Reading the interface between a minibinder and a DUF5605 domain

The surface this binder covers is a short stretch of strand and the loops around it on a DUF5605 domain-containing protein from Actinomycetes. It mixes arginines with aromatic side chains and a few small polar residues. The binder is an 89-residue minibinder. All structures and binding outcomes described here are computed, and none is an experimental measurement.

Target sequence: MPDGRIDPLPSDWDAPWGGSGGVQLVYFGFNRPRFRTIVRDPADEWIVDVVDTWGMTVTRVPGVFSGSFRVELPARQFMAIRLTKVLS

Starting binder: MKTVKELVKELKEKAGKKKFYVEGQGDEANVYYEALDGNQFNINLFINDKGKVSAEAAKIDPEDELDEKSLKESEVTDIDSLLKLIKKV

Folding the sequences together gives this model.
């Protein structure tokens, strides 16, 4: 059974993307990135949400994203990014 | 000149059995690191606009660990330059 994790590249990095049903999520835990560059198949389009799990808020990044794109983050611990695939 | 991945590996060797959590992809890495003296740090490694490896670091204040911090930034070339940045925070 999948544990919700998606690993888009063979890597010795620990980048625990998870997902189901066209939704993907990464949780940064104790890290506080100022940004994350995301690379996906350019044929797919995504809606991006920044999730503050401590503050219990979800902020929609305006626009629709594809290919390689940068998500800005508030440099706080316990943040996540949620990607939702745009279905056509 | 060291890469982001090489710097993370060397920093992990310095952490020994202390807490070390890395999340990385490509030429980007985010690190939560506990030094042997018990201080805890957040470190972000990336390639800057000039194509150089850069780091941002902050010391975690246990009384205020969720607050946004001003990250101190420097280009880094090797583990010694990275450790110098960490000592400044």
């Amino acid at each position: 059974m999948p544990d919700g994790r998606i690993d888009p590249l063979p890597s010795d990095w620990d980048a625990p993307w998870g997902g189901s049903g066209g939704v993907q999520l990464v949780y940064f835990g104790f890290n506080r990135p100022r940004f994350r560059t995301i690379v996906r198949d350019p044929a797919d389009e995504w809606i991006v949400d920044v999730v503050d799990t401590w503050g219990m808020t979800v902020t929609r990044v305006p626009g629709v994203f594809s290919g390689s794109f940068r998500v800005e983050l508030p440099a706080r611990q316990f943040m996540a990014i949620r990607l939702t695939k745009v279905l056509s | 000149m060291k890469t982001v991945k090489e710097l993370v590996k060397e920093l992990k060797e310095k952490a020994g059995k202390k807490k070390f959590y890395v999340e990385g992809q490509g030429d980007e890495a985010n690190v939560y690191y506990e030094a042997l003296d018990g201080n805890q740090f957040n470190i972000n490694l990336f390639i800057n606009d000039k194509g150089k490896v850069s780091a941002e670091a902050a010391k975690i204040d246990p009384e205020d660990e969720l607050d946004e911090k001003s990250l101190k930034e420097s280009e880094v070339t090797d583990i010694d330059s990275l450790l110098k940045l960490i000592k400044k925070v």

In the starting model, the binder's first helix rests on target Trp13, while its four strands meet the target mainly between Phe28 and Thr37, a segment that includes Arg32, Arg34 and Arg36. A script picks the substitutions, all of which are in the binder. Each variant is made from, and compared with, the best design so far, which I call the parent sequence.

Glu23Asp with Ala29Asp is predicted to be harmless but no improvement, so the parent sequence stays. In strand 1, the shorter Asp23 still forms a salt bridge with target Arg36. In strand 2, Asp29 gives up alanine's contact with target Trp13. The binder shifts, and its Asn30 gains hydrogen bonds to target Asn31 and Arg32, which may offset the losses.

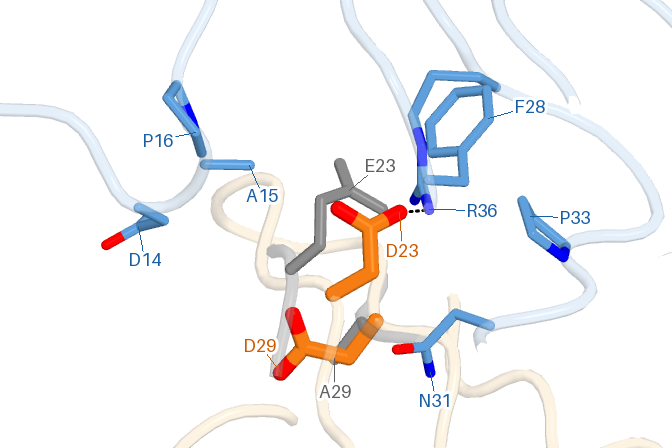
Glu23Asp and Ala29Asp near target Phe28, Asn31 and Arg36, with old side chains in gray, new ones in orange and target residues in blue. Here and below, any dashes link polar atoms that lie close in one sampled model; the text counts only contacts that most of the models share.

Gly24Ala with Asn42His is expected to give a weaker binder. Gly24 in strand 1 only grazes the target, whereas Asn42 in strand 3 hydrogen bonds to target Arg32 and the backbone of target Phe30. Either larger side chain could fit poorly, but the variant cannot be placed reliably on the target, so the cause stays open.

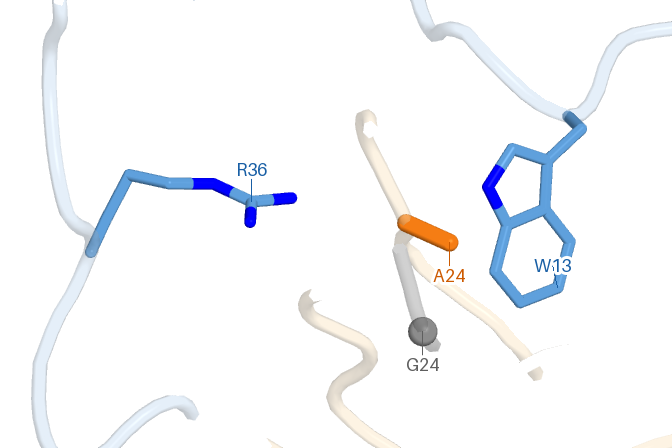
Gly24Ala beside target Trp13 and Arg36.

With Glu56Tyr and Ile79Leu, predicted affinity increases, and both enter the parent sequence. Position 56 in strand 4 trades a salt bridge with target Arg34 for aromatic packing against target Phe35, and the binder shifts. Position 79 in helix 2 has no lasting target contact before or after. The ring contact is a tempting explanation, but neither substitution is tested alone.

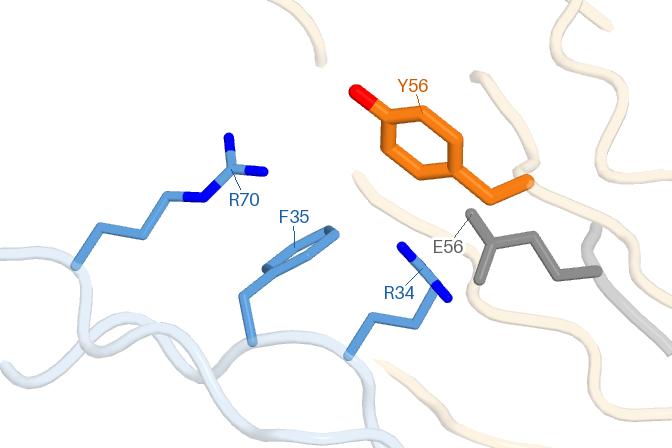
Glu56Tyr with target Arg34, Phe35 and Arg70.

The variant carrying Ala35Asp and Tyr56Glu is predicted to bind more tightly and becomes the parent sequence. Glu56 recovers its salt bridge with target Arg34, and binder Asp64 gains one with target Arg32. Binder position 35, in strand 2, makes no steady contact in either form. Since swapping position 56 in either direction accompanies a gain, the accompanying substitutions may matter indirectly; the contacts do not settle it.

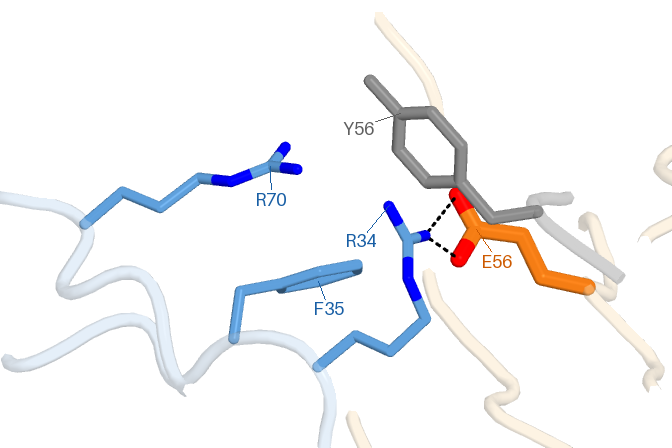
Tyr56Glu with target Arg34, Phe35 and Arg70.

Lys5Glu with Glu56Asp is predicted to be very harmful. In the first helix, Glu5 loses the lysine's packing on target Trp13, and neighboring Val4 also leaves that ring as the binder shifts. Asp56 pairs with both Arg32 and Arg34 of the target, so an added salt bridge is no guarantee of a better design.

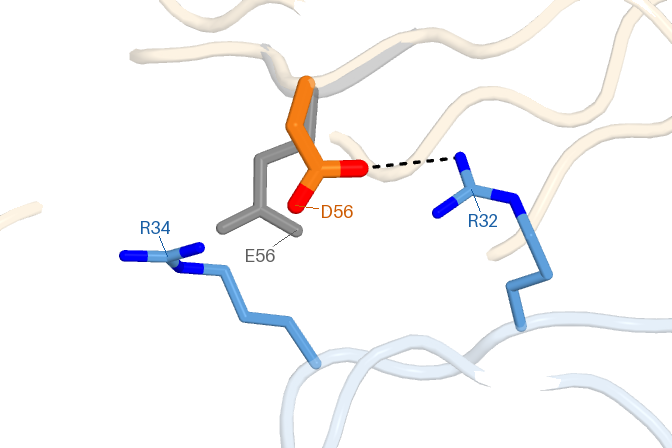
Glu56Asp near target Arg32 and Arg34, with the old binder laid onto the new pose.

Glu28Pro makes predicted affinity decrease sharply. Glu28, in strand 2, forms a salt bridge with target Arg36, hydrogen bonds to the side chain and backbone of target Thr37, and lies against target Phe35. Proline cannot supply those polar interactions and tends to disrupt strands. Either could explain the result, although the model offers no dependable complex to inspect.

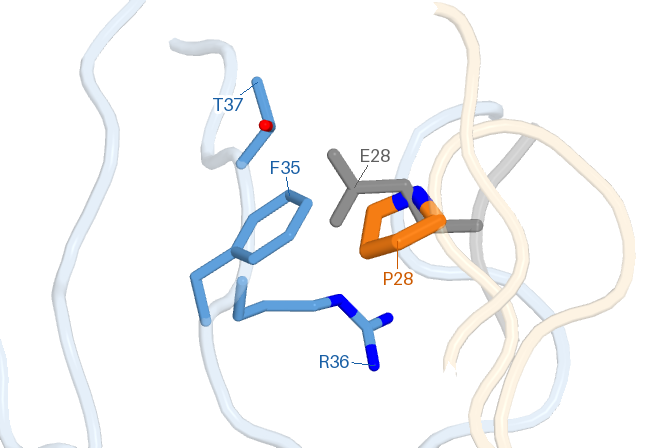
Glu28Pro beside target Phe35, Arg36 and Thr37.

Asn44Asp is predicted to be helpful and is carried forward. In the parent sequence, Asn44 in strand 3 only brushes the target. Asp44 hydrogen bonds to the backbone of target Arg34 and sits against both that residue and target Phe35. As the only substitution, it earns the credit. A likely reason is that aspartate keeps asparagine's size while offering a charged hydrogen bond acceptor to an arginine-rich patch.

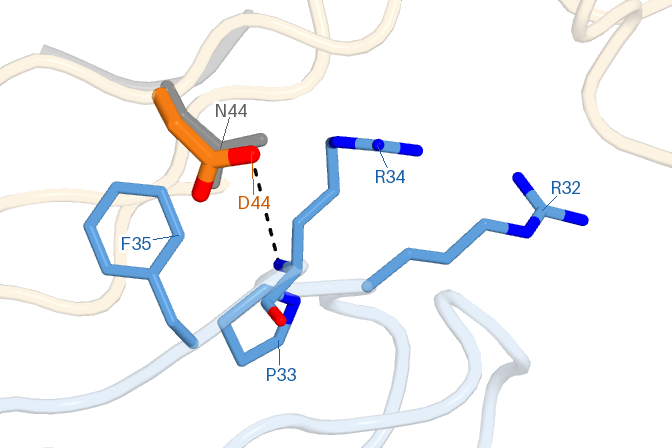
Asn44Asp along target Arg32, Pro33, Arg34 and Phe35.

Gly24Ile with Asp44Glu is expected to give a much weaker binder. Gly24 now makes a backbone-to-backbone hydrogen bond with target Asp14. Ile24 loses it and leans on target Trp13, while binder Val4 and Ala29 lose that ring. Glu44 keeps the bond to the target Arg34 backbone and adds a salt bridge with target Arg36, but leaves target Phe35. Crowding by isoleucine, the longer acid, or both could be responsible.

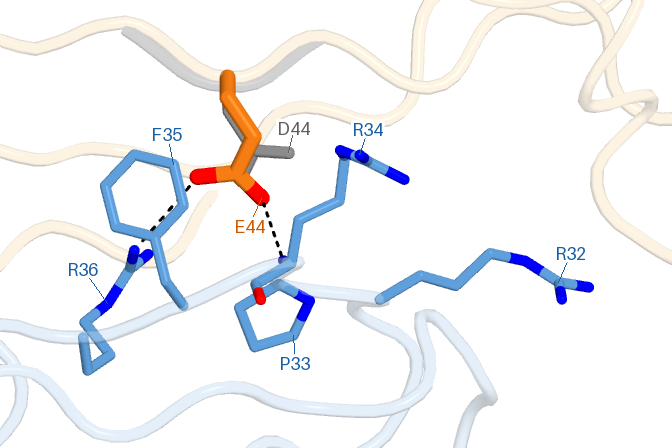
Asp44Glu along the target segment from Arg32 to Arg36.

Gly24Ala with Leu71Ile leaves predicted affinity about the same, and neither is kept. Ala24 touches target Trp13, and its backbone bond moves from target Asp14 to Ala15. In a binder loop, Ile71 retains little of leucine's contact with target Arg34. Alanine's apparent tolerance here casts suspicion on Asn42His in the earlier pairing, though the parent sequence has since changed.

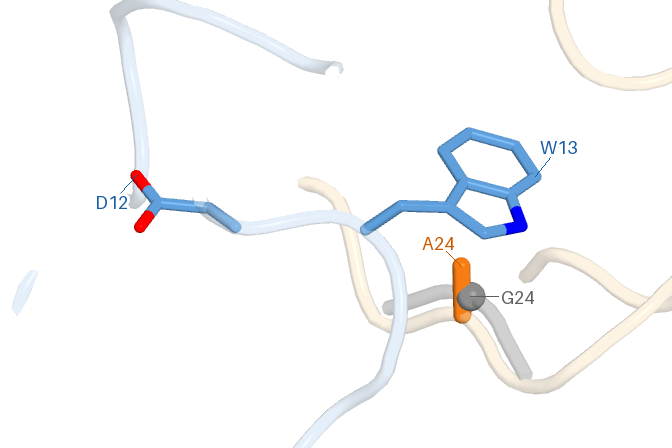
Gly24Ala beside target Asp12 and Trp13.

The Glu28Phe variant is predicted to bind far more weakly. The new ring finds contacts with target Asp3, Pro33, Phe35 and Arg36 in a shifted complex, but the salt bridge to Arg36 and the hydrogen bonds to target Thr37 are gone. Aromatic packing seems a poor replacement for them.

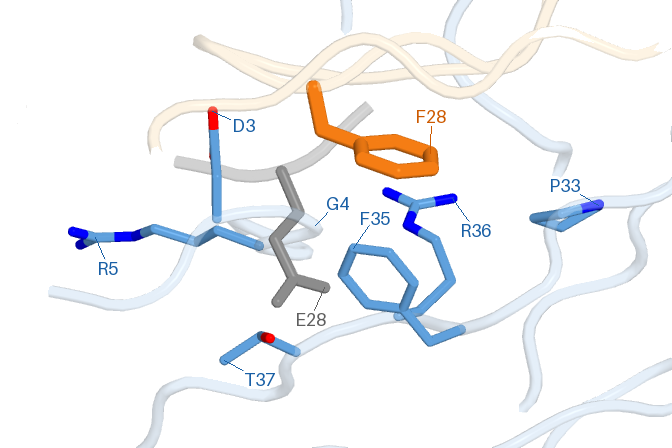
Glu28Phe among target Asp3, Pro33, Phe35, Arg36 and Thr37.

Lys12Ile is predicted to be harmless, without a gain, so lysine stays. Both side chains rest on target Pro8 from the first helix. That contact probably needs only a hydrocarbon surface, which lysine's long stem and isoleucine can each provide.

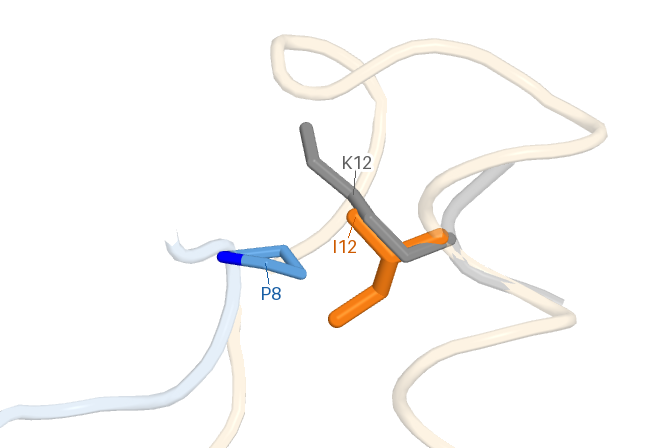
Lys12Ile next to target Pro8.

With Glu28Ile, predicted affinity decreases greatly. Isoleucine still lies against target Phe35, Arg36 and Thr37, but makes neither the salt bridge nor the hydrogen bonds. Because the packing survives, this is cleaner evidence than proline or phenylalanine provides that the carboxylate itself matters.

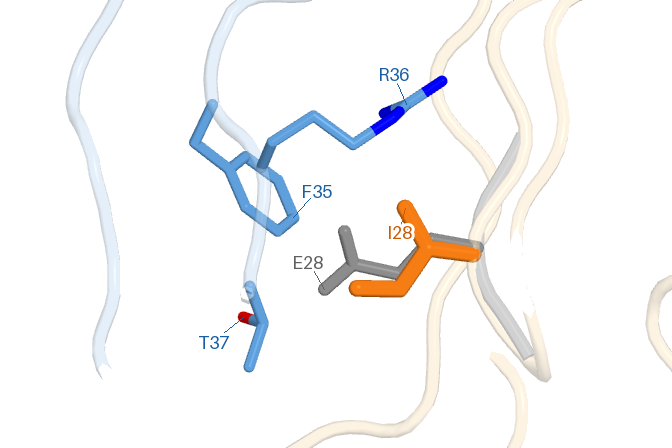
Glu28Ile beside target Phe35, Arg36 and Thr37.

Val31Glu with Asp44Lys is predicted to be very harmful, and no trustworthy binding geometry emerges. Val31 in strand 2 has only a glancing contact with target Asn31. Lysine at 44 removes the acceptor for the target Arg34 backbone and brings positive charge toward the arginines. That is a plausible cause, though Glu31 might also disturb the binder's sheet.

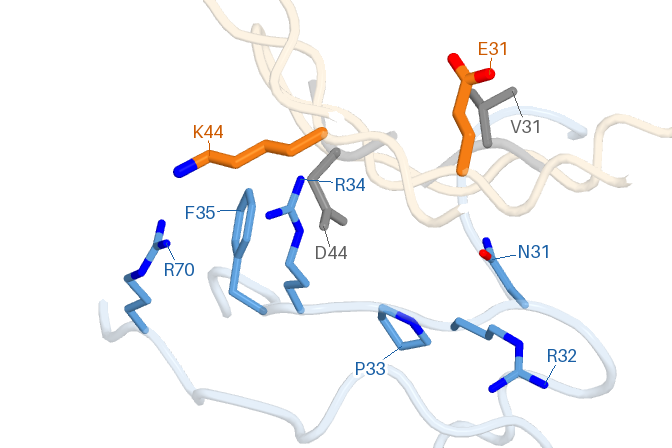
Asp44Lys and Val31Glu with target Asn31, Arg32, Arg34 and Phe35.

Tyr21Leu together with Asn42Gln is expected to make a far weaker binder. In strand 1, Leu21 keeps its backbone hydrogen bond to target Asn31 but loses tyrosine's packing on target Phe30. Gln42, like Asn42, contacts target Arg32 and bonds to its backbone. The lost aromatic contact is the visible difference, but a cost from the longer amide cannot be excluded.

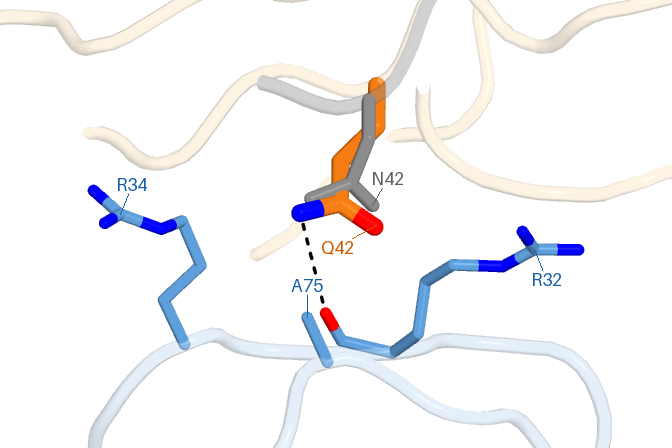
Asn42Gln near target Arg32, Arg34 and Ala75.

For Glu23Arg with Glu28Leu, predicted affinity decreases steeply. Both glutamates pair with target Arg36 in the parent sequence, and both salt bridges disappear. Leu28 keeps contact with target Phe35 but loses the bonds to target Thr37, while Arg23 lies against target Ala15 and Asn31. Given the other results at position 28, leucine alone could explain the drop, so the cost of reversing the charge at 23 is unknown.

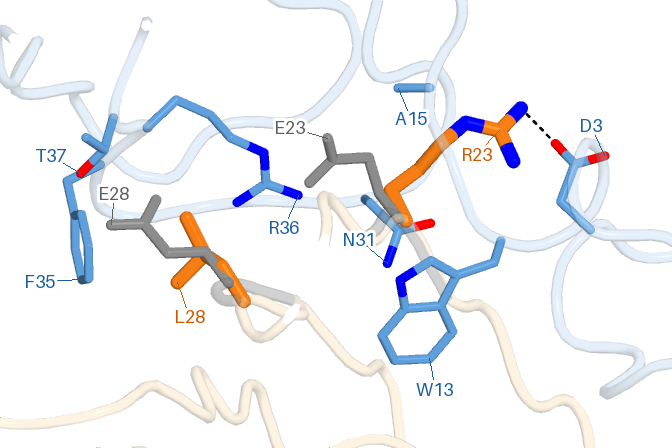
Glu23Arg and Glu28Leu with target Ala15, Asn31, Phe35, Arg36 and Thr37.

The Asn42Glu and Ile60Leu variant is predicted to bind more weakly. Glu42 gains a salt bridge with target Arg32 but loses the hydrogen bond to its backbone, and Leu60 in strand 4 largely withdraws from the same arginine. An amide can donate a hydrogen bond to a backbone carbonyl and a carboxylate cannot, so the charge pair may not repay the lost bond and packing.

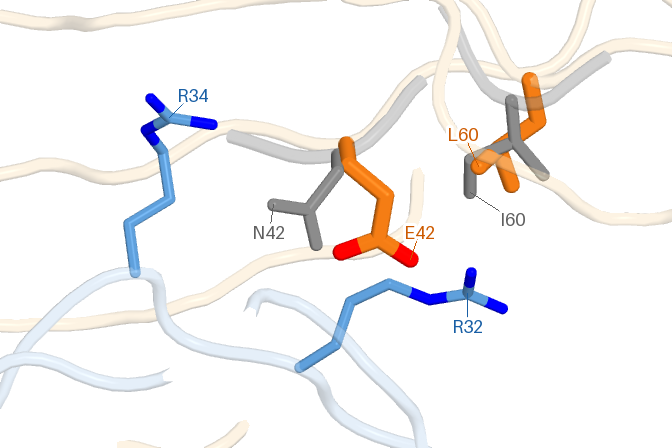
Asn42Glu and Ile60Leu near target Arg32 and Arg34.

Gly26Ala with Asn30Arg is predicted to be strongly harmful. Gly26, in a loop, uses its backbone to hydrogen bond with target Trp13 and Asp14. Asn30 in strand 2 bonds to target Asn31 and the Arg32 backbone and sits against target Pro33. Alanine may strain the loop, and arginine brings bulk and like charge, but without a reliable model of this complex both ideas are inferences.

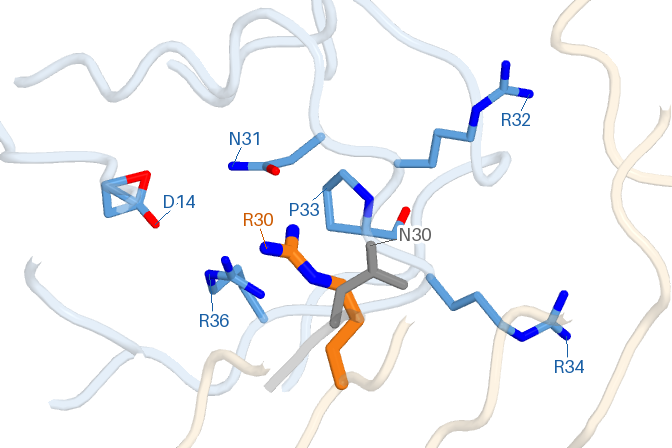
Asn30Arg among target Asn31, Arg32, Pro33 and Arg36.

Ala29Val with Leu71Ser is expected to yield a weaker binder. Val29 loses alanine's contact with target Trp13, and binder Val4, Lys5 and Val8 all come off that ring too. Ser71 scarcely reaches target Arg34. Since Ile71 loosens the same contact in a variant with no net cost, the broad loss around Trp13 looks the likelier cause.

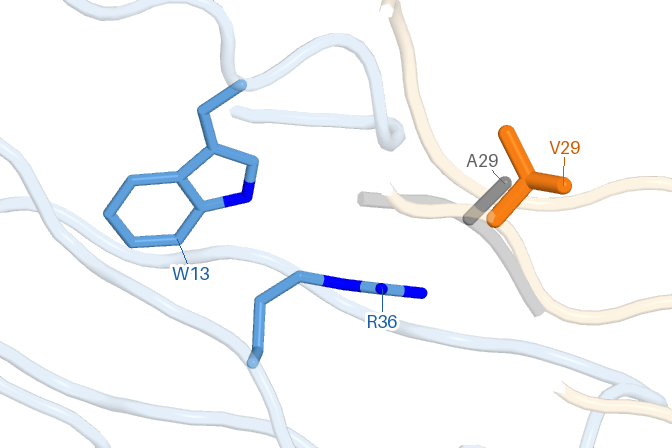
Ala29Val with target Trp13 and Arg36.

With Asn30Ile and Asn42Leu, the binder is predicted to bind much more weakly, and its position on the target is uncertain. Both asparagines hydrogen bond to the backbone of target Arg32 in the parent sequence. Hydrocarbon side chains of similar size cannot do that, which probably explains the loss, although their separate shares are unknown.

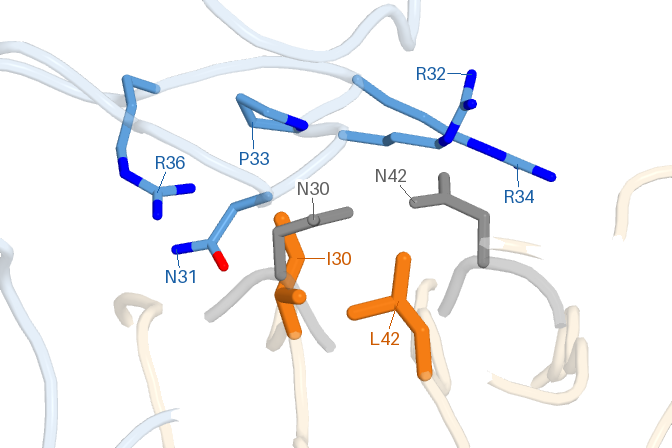
Asn30Ile and Asn42Leu near target Asn31, Arg32, Pro33 and Arg34.

The best design overall is the parent sequence established by Asn44Asp. It carries Ala35Asp, Asn44Asp and Ile79Leu, with position 56 back at its original glutamate. It is predicted to bind far more tightly than the starting binder, and its interface is modelled with confidence.

Final binder: MKTVKELVKELKEKAGKKKFYVEGQGDEANVYYEDLDGNQFNIDLFINDKGKVSAEAAKIDPEDELDEKSLKESEVTDLDSLLKLIKKV

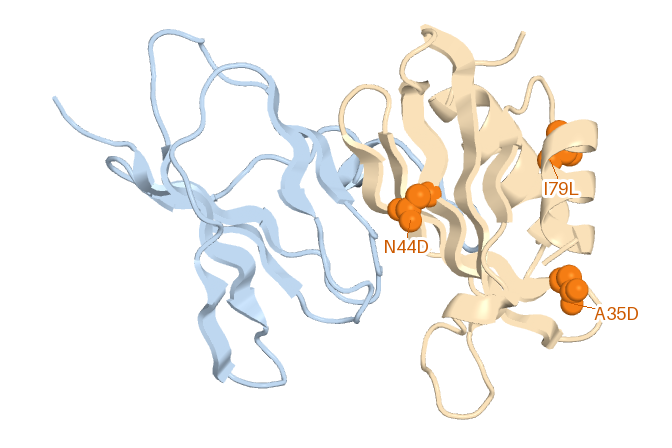
The whole final complex, with the target in pale blue, the binder in pale orange and the side chains that differ from the start as orange spheres.

For this target, the predictions favor well-placed acids facing the arginines, together with short polar side chains that reach the target backbone. The clearest cases are binder Glu28, which engages target Arg36 and Thr37, and binder Asp44, at the backbone of target Arg34. Paired substitutions give less direct support for asparagines at binder positions 30 and 42 beside target Arg32, and for an aromatic ring at 21 against target Phe30. Either acid at binder position 23 can reach target Arg36. The preference at 56 is unresolved, as are the contributions of binder Asp35 and Leu79.

Around target Trp13, the predictions favor keeping binder Val4, Lys5 and Val8 against the ring, with small residues at 24, 26 and 29, while position 12 accepts lysine or isoleucine. They argue against hydrophobic replacements for Glu28 and, more tentatively, against hydrophobic residues at 30 and 42, positive charge at 30 or 44, longer side chains at 42 or 44, and beta-branched residues at 24 or 29.